# Shaping a nanobody against the Wzt C-terminal domain

A phenylalanine on a β-strand, with leucine and valine side chains nearby, marks this site on a bacterial Wzt C-terminal domain-containing protein. The binder is a 126-residue nanobody. Every structure and binding effect described here is inferred by computation, and none is measured.

Target sequence: MASSVSKETKQSKDLKLELLYTLFCDDVRLEVGNKLSLMGVFQNIMVQQLPVSLIKFAVVNHWQGEGEYLSEVRILTPDRKLPVVVSQPTRFEIASRGFADNISFFVNVTFPSAGEYWVQTLINSNLFDEQPLTITDGRESPPMGSSDVVH

Starting nanobody: EVQLVESGGGLVQPGGSLRLSCAASGRTFSTYTMAWFRQAPGQEREFVAGISWNGVITLYADSVRGRFTNSRDNSKNTLYLQMNSLRAEDTAVYYCAAQEGGGALNINLSRGSYYWGQGTLVTVSS

Predicted complex (target, then binder):
């Protein structure tokens, strides 16, 4: 249990599955030909008050591989002890040497404090990858960033 | 484990409207993310609209945004697609699709990610 904290676990290397990227964005459009447009990609969110609720955003996982998998996305507090939000497990399938995109939309997610939250992707209930999502209190930042759009 | 049956397709003039229905049976409907896909002859099956289990989150392909409305009635185990301002390029077989999962709207474009209905034909022609 305590040994599962790494970007590439032994389980992920044993699967015919590779995570090419994970991106956070405000919205996703599906274009002609099932192409994705990722709108408002971010890694850090500057806010003017806390707690803050994000009305809507997406976590996009881009995979290469083959097989059938259960995927979950969750966001944990900075100490990794409590969930902020969890998706339900979702089955997906990749044809041999194919690609897949998982788009997980979340609504009304409340972040209680500033800090580095952890966006975790699980495959078959095991931690596969995690990425930081930083919430920054814009009231403590220099005015230089006052033109930034905050959530 | 879920069975999906579409209805409501037909012939309609450009600018007209149709309402598609998808009746679900089997596993509990309210645990599924639901979607509509369509396929015209000689083309790939393409995503049209998705809706989360509780109906709160919806996603539309850019080609149908503002014209189509995806909705669900969990008490009747039914998914709907209201299609307005129809165009010739909307002509296709429309498929209802179900994906296990909830809480978030999870979209994967792989056909193997969904349980599928048999489809209903929509023809937009003058």
């Amino acid at each position: 249990m305590a040994s599962s904290v790494s970007k590439e676990t032994k389980q992920s290397k044993d699967l015919k599955l590779e995570l090419l990227y994970t991106l956070f964005c405000d919205d996703v459009r599906l274009e002609v030909g099932n192409k994705l447009s990722l709108m408002g990609v971010f890694q850090n969110i500057m806010v003017q008050q806390l707690p803050v609720s994000l009305i809507k955003f997406a976590v996009v996982n881009h995979w290469q591989g083959e097989g059938e998998y259960l995927s979950e996305v969750r966001i944990l507090t900075p100490d990794r002890k409590l969930p902020v939000v969890v998706s339900q497990p979702t089955r997906f399938e990749i044809a041999s040497r194919g690609f897949a995109d998982n788009i997980s939309f979340f609504v009304n997610v409340t972040f209680p404090s500033a800090g580095e939250y952890w966006v975790q992707t699980l495959i078959n209930s095991n931690l596969f990858d995690e990425q930081p999502l930083t919430i920054t209190d814009g009231r403590e930042s220099p005015p230089m960033g006052s033109s930034d759009v905050v959530h | 484990e879920v069975q999906l049956v579409e209805s409501g397709g037909g012939l309609v003039q450009p600018g007209g409207s149709l309402r598609l229905s998808c009746a679900a049976s089997g596993r509990t409907f309210s645990t599924y993310t639901m979607a509509w896909f369509r396929q015209a002859p000689g083309q790939e099956r393409e995503f049209v609209a998705g809706i989360s289990w509780n109906g709160v989150i919806t996603l539309y392909a850019d080609s149908v945004r503002g014209r189509f409305t995806n909705s669900r009635d969990n008490s009747k185990n039914t998914l709907y697609l209201q299609m307005n301002s129809l165009r010739a390029e909307d002509t296709a077989v429309y498929y209802c699709a179900a994906q296990e999962g909830g809480g978030a709207l999870n979209i994967n474009l792989s056909r193997g990610s969904y349980y599928w209905g048999q489809g209903t034909l929509v023809t937009v022609s003058s």

Numbering runs sequentially along each chain, with no antibody scheme. Residues belong to the nanobody unless identified as the target's. Each round makes replacements in the template, the best design so far, and is compared with it.

## Round 1: Ile107Phe and Ser110Asn

Problem: In CDR3, Ile107 rests against target Ile103, and Ser110 grazes target Glu93. What follows from Ile107Phe with Ser110Asn?

Solution: The pair comes out behind in the prediction, and the template stays. The variant cannot be placed reliably. Either larger side chain might crowd the interface, but their effects cannot be separated.

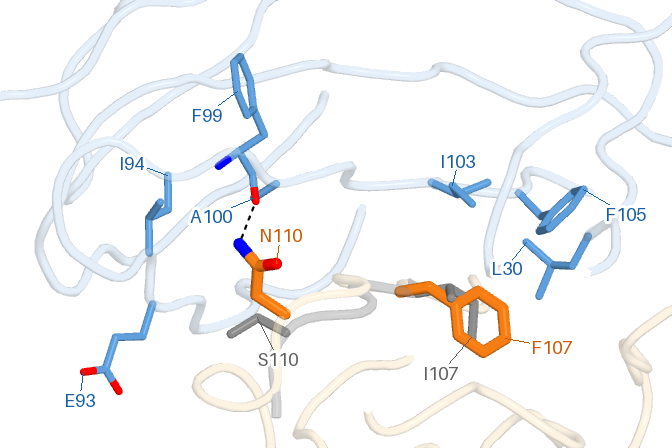
Ile107Phe and Ser110Asn near target Ile103 and Glu93, with old side chains gray, new ones orange and target residues blue. These views use one predicted model apiece and draw its polar contacts as dashes; the description keeps to bonds found in a majority of the models.

## Round 2: Leu59Tyr

Problem: Leu59 in CDR2 lies against target Leu30 and Phe105. How does Leu59Tyr fare?

Solution: It is predicted to bind worse and is dropped. No dependable pose emerges. Tyrosine's long, hydroxyl-tipped ring may need more room than this spot offers.

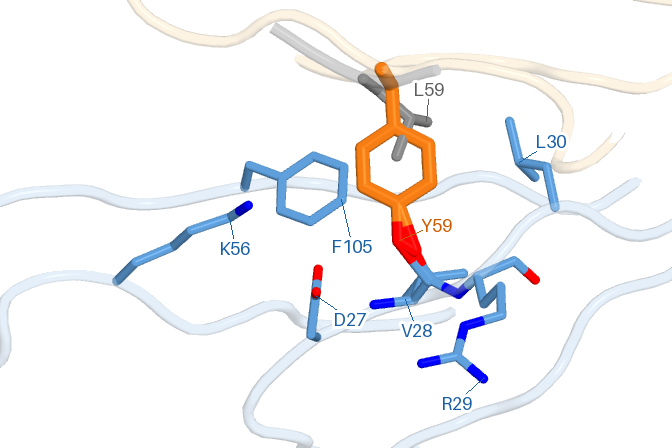
Leu59Tyr with target Val28, Leu30, Lys56 and Phe105.

## Round 3: Gly103Ala

Problem: Gly103 in CDR3 only brushes target Gln88. What does the added methyl of Gly103Ala do?

Solution: The result is a predicted loss, so glycine stays. Alanine brushes target Gln88 just as lightly, and the contacts do not explain the difference. The loop may need a backbone shape that glycine adopts more easily.

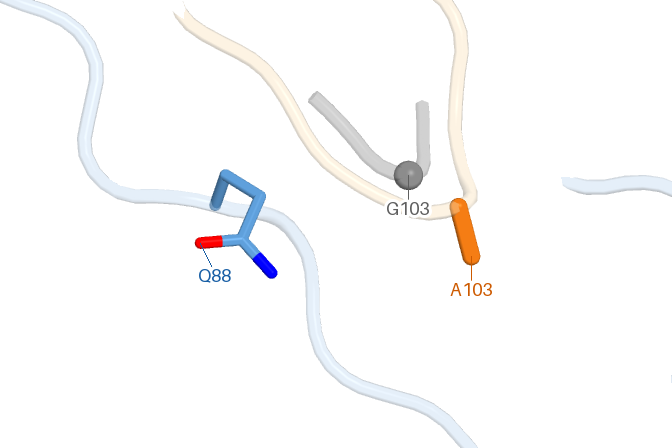
Gly103Ala beside target Gln88.

## Round 4: Val56Lys

Problem: Val56 in CDR2 makes glancing contact with target Val107. What is the effect of Val56Lys?

Solution: It is predicted to weaken binding greatly and is discarded. The variant's position on the target is uncertain. A long, charged side chain plausibly suits this nonpolar neighbour poorly, however light the original contact.

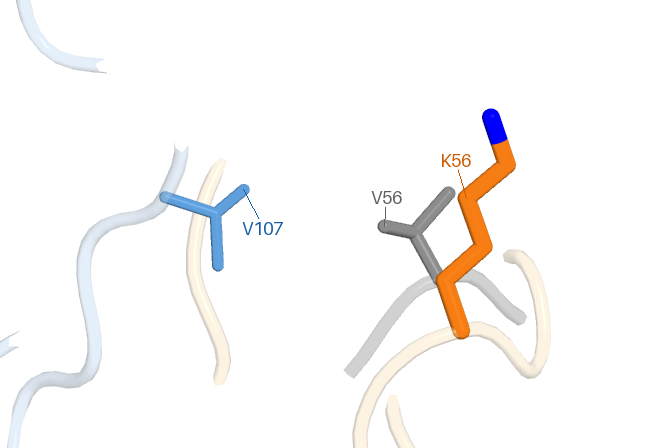
Val56Lys beside target Val107.

## Round 5: Ile57Leu and Asn106Ile

Problem: Ile57 in CDR2 leans on target Phe105 and Val107, while Asn106 in CDR3 just reaches target Thr90. How do Ile57Leu and Asn106Ile compare?

Solution: The prediction is about level, and the template is kept. Leu57 lies against target Lys56 instead of the two hydrophobic residues, and Ile106 makes fuller contact with target Thr90. The replacements may each be neutral or may offset one another.

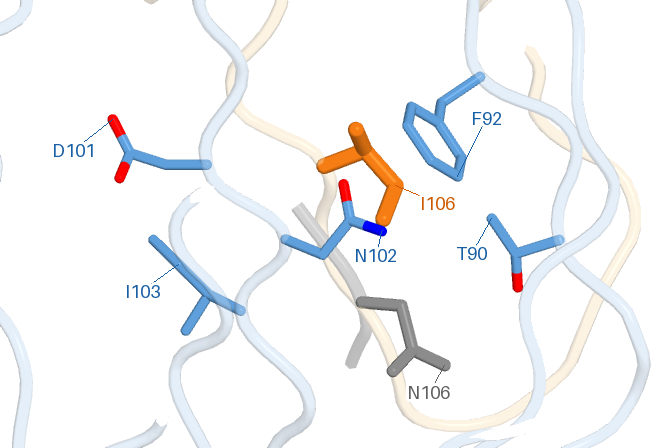
Asn106Ile near target Thr90, Phe92 and Ile103, with the old binder laid onto the new pose.

## Round 6: Thr58Val and Leu109Lys

Problem: Thr58 in CDR2 has no steady partner on the target, and Leu109 in CDR3 sits against target Asn34. What comes of Thr58Val with Leu109Lys?

Solution: This variant comes out far behind in the prediction, and neither replacement is kept. Its pose is unresolved. Burying a lysine charge where leucine sat could be costly, though losing the threonine hydroxyl may also matter.

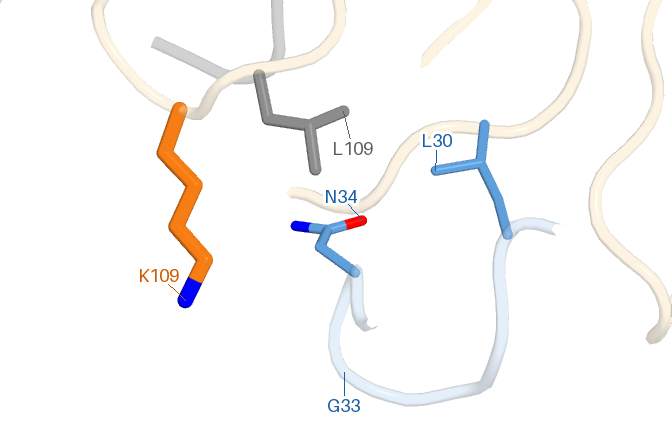
Leu109Lys near target Leu30, Gly33 and Asn34, with the variant laid onto the earlier design's pose.

## Round 7: Ile57Glu

Problem: Ile57 covers target Phe105 and Val107, with target Lys56 nearby. How does Ile57Glu do there?

Solution: Glutamate is predicted to weaken binding, so isoleucine remains. There is no trustworthy pose to show a salt bridge to the lysine. Since leucine is tolerated in round 5, the position probably prefers a nonpolar side chain over this hydrophobic patch.

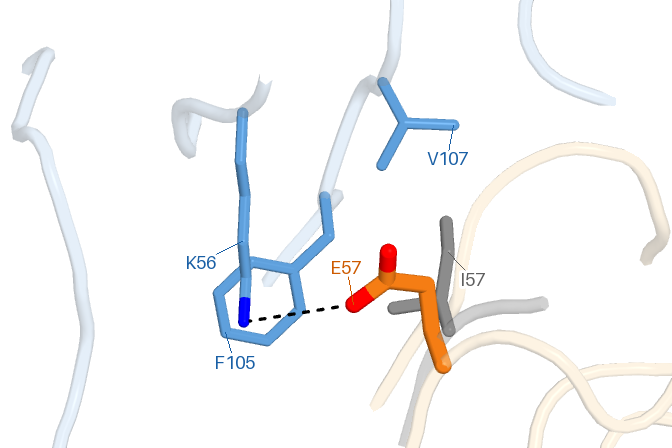
Ile57Glu with target Lys56, Phe105 and Val107.

## Round 8: Leu59His and Gly112Ala

Problem: Leu59 contacts target Leu30 and Phe105, and Gly112 in CDR3 skims target Arg91 and Glu93. What happens with Leu59His and Gly112Ala?

Solution: The pair brings a large predicted gain and becomes the template. His59 keeps contact with target Phe105 and hydrogen-bonds to target Lys56 and the backbone of target Val28. The backbone of Ala112 bonds to target Arg91.

Elsewhere, the backbone of Thr58 bonds to target Lys56, Ala104 settles against target Ser87, and Asn106 bonds to the backbone of target Ile103. Ser113 loses its bond to the backbone of target Glu93. Histidine, smaller than tyrosine, may fit where the nonpolar patch meets polar groups, while alanine may steady CDR3. Neither can be credited alone.

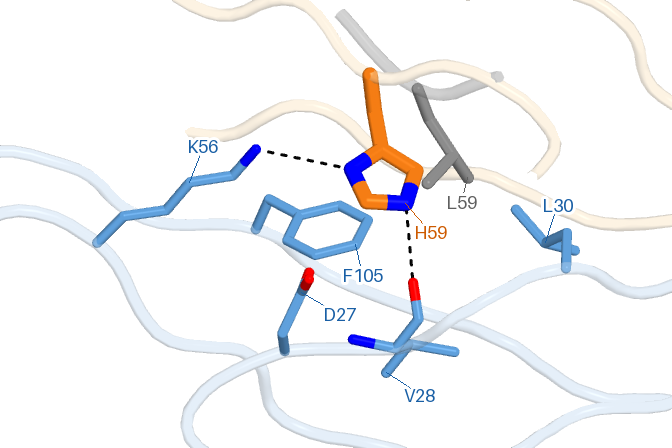
Leu59His with target Val28, Leu30, Lys56 and Phe105.

## Round 9: Leu109Phe

Problem: Leu109 rests against target Asn34. What does the aromatic ring of Leu109Phe change?

Solution: The variant is predicted to bind better, and it is the new template. Phe109 reaches target Leu30 and Leu36 as well as Asn34. Framework Glu46 gains a hydrogen bond to the backbone of target Gly33, and His59 now touches target Leu30. The ring probably covers hydrophobic surface that leucine leaves unused.

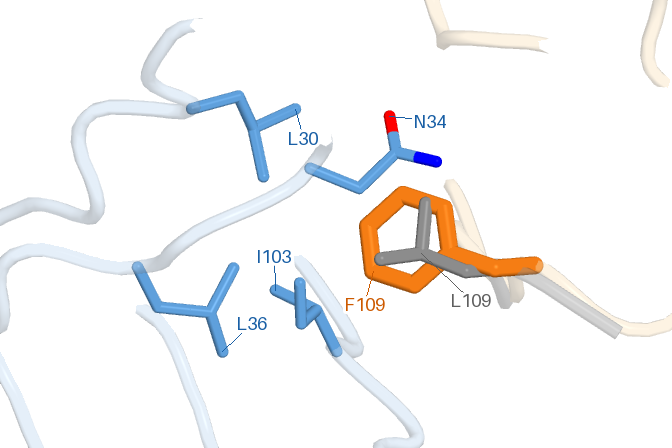
Leu109Phe with target Leu30, Asn34, Leu36 and Ile103.

## Round 10: Asn108Leu and Ser113Ala

Problem: In CDR3, Asn108 hydrogen-bonds to target Asn102 and the backbone of target Asp101, and Ser113 to the backbone of target Arg91. What do Asn108Leu and Ser113Ala do?

Solution: Predicted binding is essentially unchanged, and the template stands. Leu108 nestles against target Thr90, Phe92 and Asn102, while Ala113 only grazes target Thr90 and Arg91. A backbone bond from Gly103 to target Val86 appears as the one from Gly102 to target Gln88 goes. Asn106 trades packing against target Thr90 for a hydrogen bond, and His59 loses target Leu30. The new contacts seem roughly to repay the lost ones.

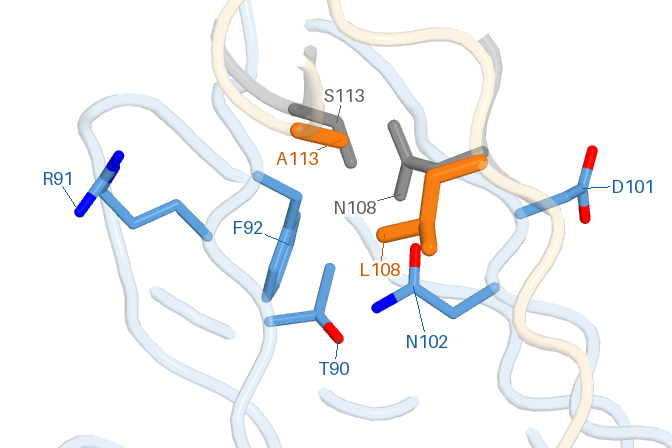
Asn108Leu and Ser113Ala with target Thr90, Arg91, Phe92, Asp101 and Asn102.

## Round 11: Leu105Phe

Problem: The nanobody's Leu105, in CDR3, forms a backbone-to-backbone hydrogen bond with target Phe105. How does Leu105Phe fare?

Solution: A large predicted loss follows, and leucine stays. The complex cannot be modelled with confidence. Phenylalanine could make the same backbone bond in principle, so its shape may keep the two backbones from meeting.

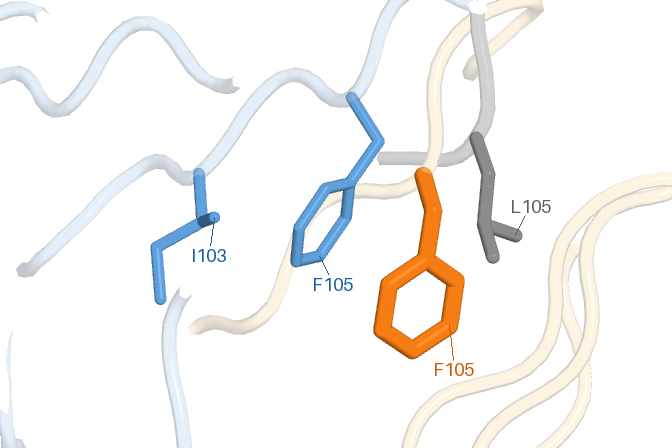
Leu105Phe with target Ile103 and Phe105.

## Round 12: Ala104Val and Asn108Lys

Problem: Ala104 in CDR3 tucks against target Ser87 and Phe106, and Asn108 bonds to target Asp101 and Asn102. What results from Ala104Val with Asn108Lys?

Solution: Together they are predicted to bind much worse, and both are dropped. No pose is convincing. Valine may overfill alanine's space, or lysine may supply neither asparagine's hydrogen bonds nor leucine's packing.

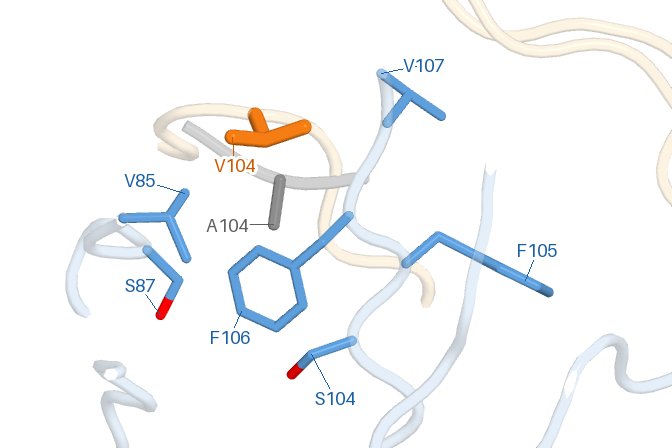
Ala104Val with target Val85, Ser87, Phe105 and Phe106.

## Round 13: Leu105Val

Problem: Leu105 pairs its backbone with that of target Phe105. What about the smaller side chain of Leu105Val?

Solution: Valine comes out far behind in the prediction and is not kept. With no reliable pose and losses for both a larger and a smaller residue, excess bulk cannot be the whole explanation. Leucine's particular shape may matter.

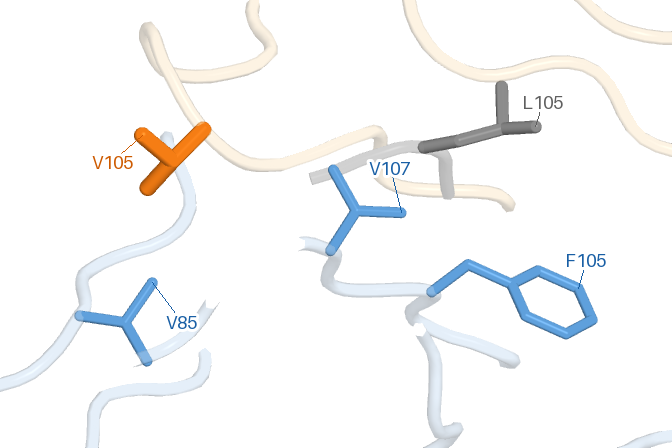
Leu105Val near target Val85, Phe105 and Val107, with the variant laid onto the earlier design's pose.

## Round 14: Phe109Glu

Problem: Phe109 spans target Leu30, Asn34 and Leu36. What is the effect of Phe109Glu?

Solution: The replacement is predicted to weaken binding sharply, so phenylalanine remains. The variant finds no settled placement. Glutamate presumably gives up the ring's packing and puts a charge against two leucines, a reading that also fits the lysine variant of round 6.

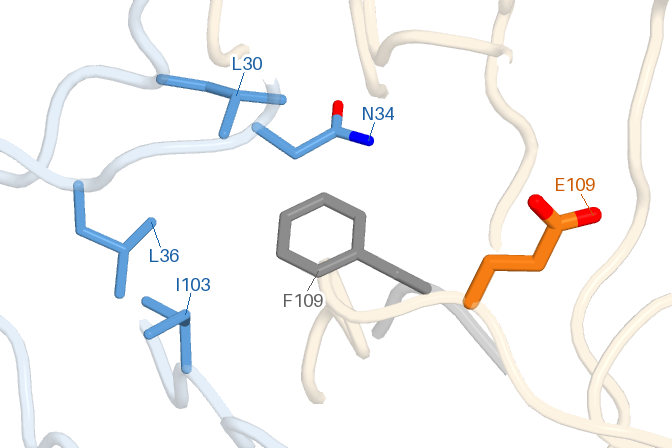
Phe109Glu with target Leu30, Asn34, Leu36 and Ile103.

## Round 15: Leu105Ile

Problem: Leu105 holds its backbone bond to target Phe105. How does its isomer do in Leu105Ile?

Solution: The predicted loss is large, and the template is unchanged. Again the pose is uncertain. Isoleucine matches leucine in size but branches closer to the backbone, which suggests a need for a precise shape. The backbone contact alone does not explain this selectivity.

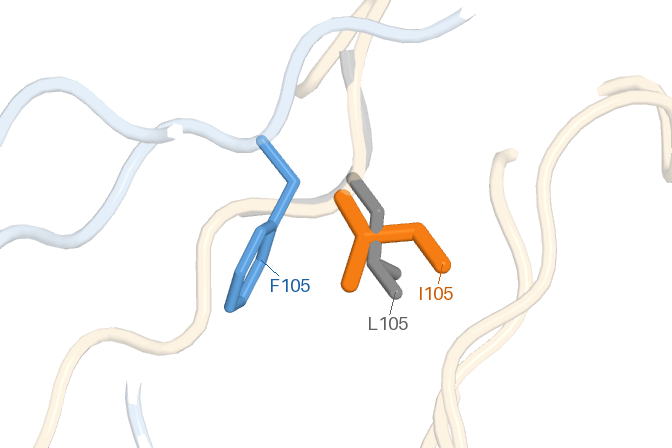
Leu105Ile beside target Phe105.

## Round 16: His59Leu and Ala112Gly

Problem: His59 bonds to target Val28 and Lys56 and touches target Leu30 and Phe105, while Ala112 now lies against target Glu93. What happens when His59Leu and Ala112Gly restore the starting residues?

Solution: The reversal is predicted to bind far worse and is discarded. It yields no credible pose, even with Phe109 present. This supports the value of the round 8 pair but still does not divide the credit.

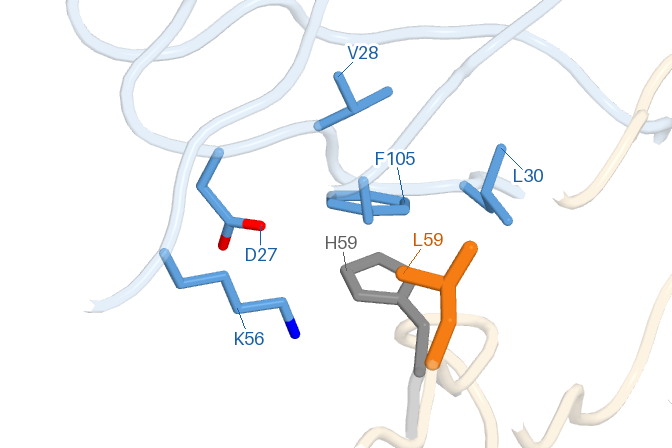
His59Leu near target Val28, Leu30, Lys56 and Phe105, with the variant laid onto the earlier design's pose.

## Round 17: Gly102Pro and Gly103Tyr

Problem: In CDR3, Gly102 shares a backbone hydrogen bond with target Gln88, and Gly103 skims target Val85, Val86, Ser87 and Phe106. How do Gly102Pro and Gly103Tyr fare?

Solution: They come out far behind in the prediction, and both glycines stay. The binding geometry is unclear. Proline restricts the backbone and lacks an amide hydrogen, while tyrosine adds bulk where even alanine brings a predicted loss. Either could disturb the loop.

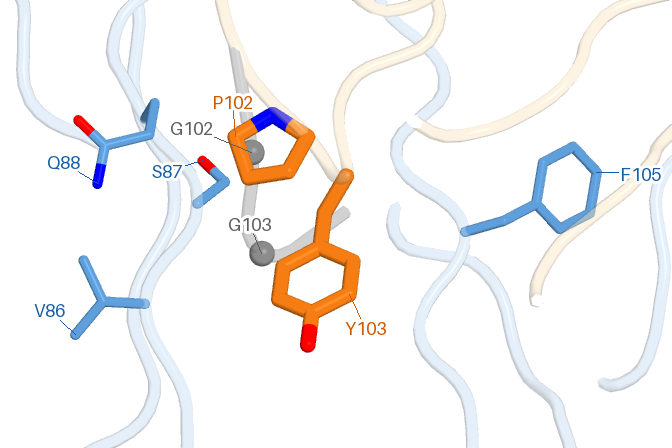
Gly102Pro and Gly103Tyr near target Val86, Ser87, Gln88 and Phe105, with the variant laid onto the earlier design's pose.

## The resulting design

The best design is the template from round 9, carrying Leu59His, Leu109Phe and Gly112Ala. It is predicted to bind far better than the starting nanobody, and its interface is modelled with confidence.

Final nanobody: EVQLVESGGGLVQPGGSLRLSCAASGRTFSTYTMAWFRQAPGQEREFVAGISWNGVITHYADSVRGRFTNSRDNSKNTLYLQMNSLRAEDTAVYYCAAQEGGGALNINFSRASYYWGQGTLVTVSS

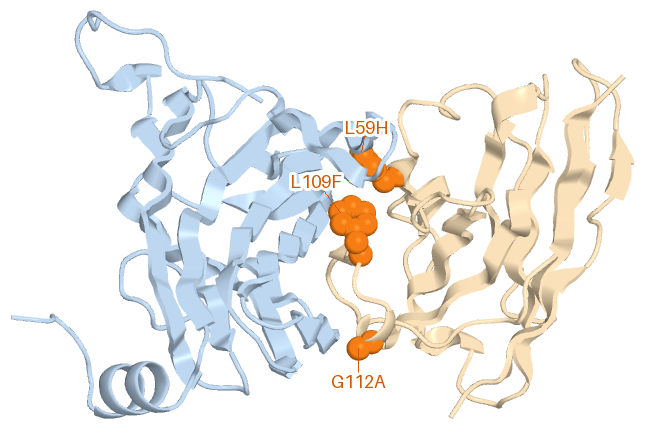
The whole final complex, with the target pale blue, the binder pale orange and the side chains that differ from the start as orange spheres.

## What this target wants from a binder

The predictions favor nonpolar cover for the target's hydrophobic patch: Ile57 over target Phe105 and Val107, Ile107 against target Leu30, Ile103 and Phe105, and Phe109 across target Leu30, Asn34 and Leu36. At the patch's polar edge they favor His59, which both packs and hydrogen-bonds, in combination with Ala112.

They also favor a CDR3 that lies along the target's strand, with backbone bonds from Leu105 to target Phe105 and from Ile107 to target Ile103. Leucine is preferred at 105, and the small residues at 102 to 104 are best kept. The framework contributes too: Arg45, Glu46 and Phe47 bond to target Gly33 and Asn34, and Asp62 forms a salt bridge with target Arg29. Positions 106, 108 and 113 accept nonpolar residues in the combinations tried, with no predicted gain.

The predictions argue against lysine at 56, glutamate at 57 or 109, tyrosine at 59, added bulk at 103, and phenylalanine, valine or isoleucine at 105.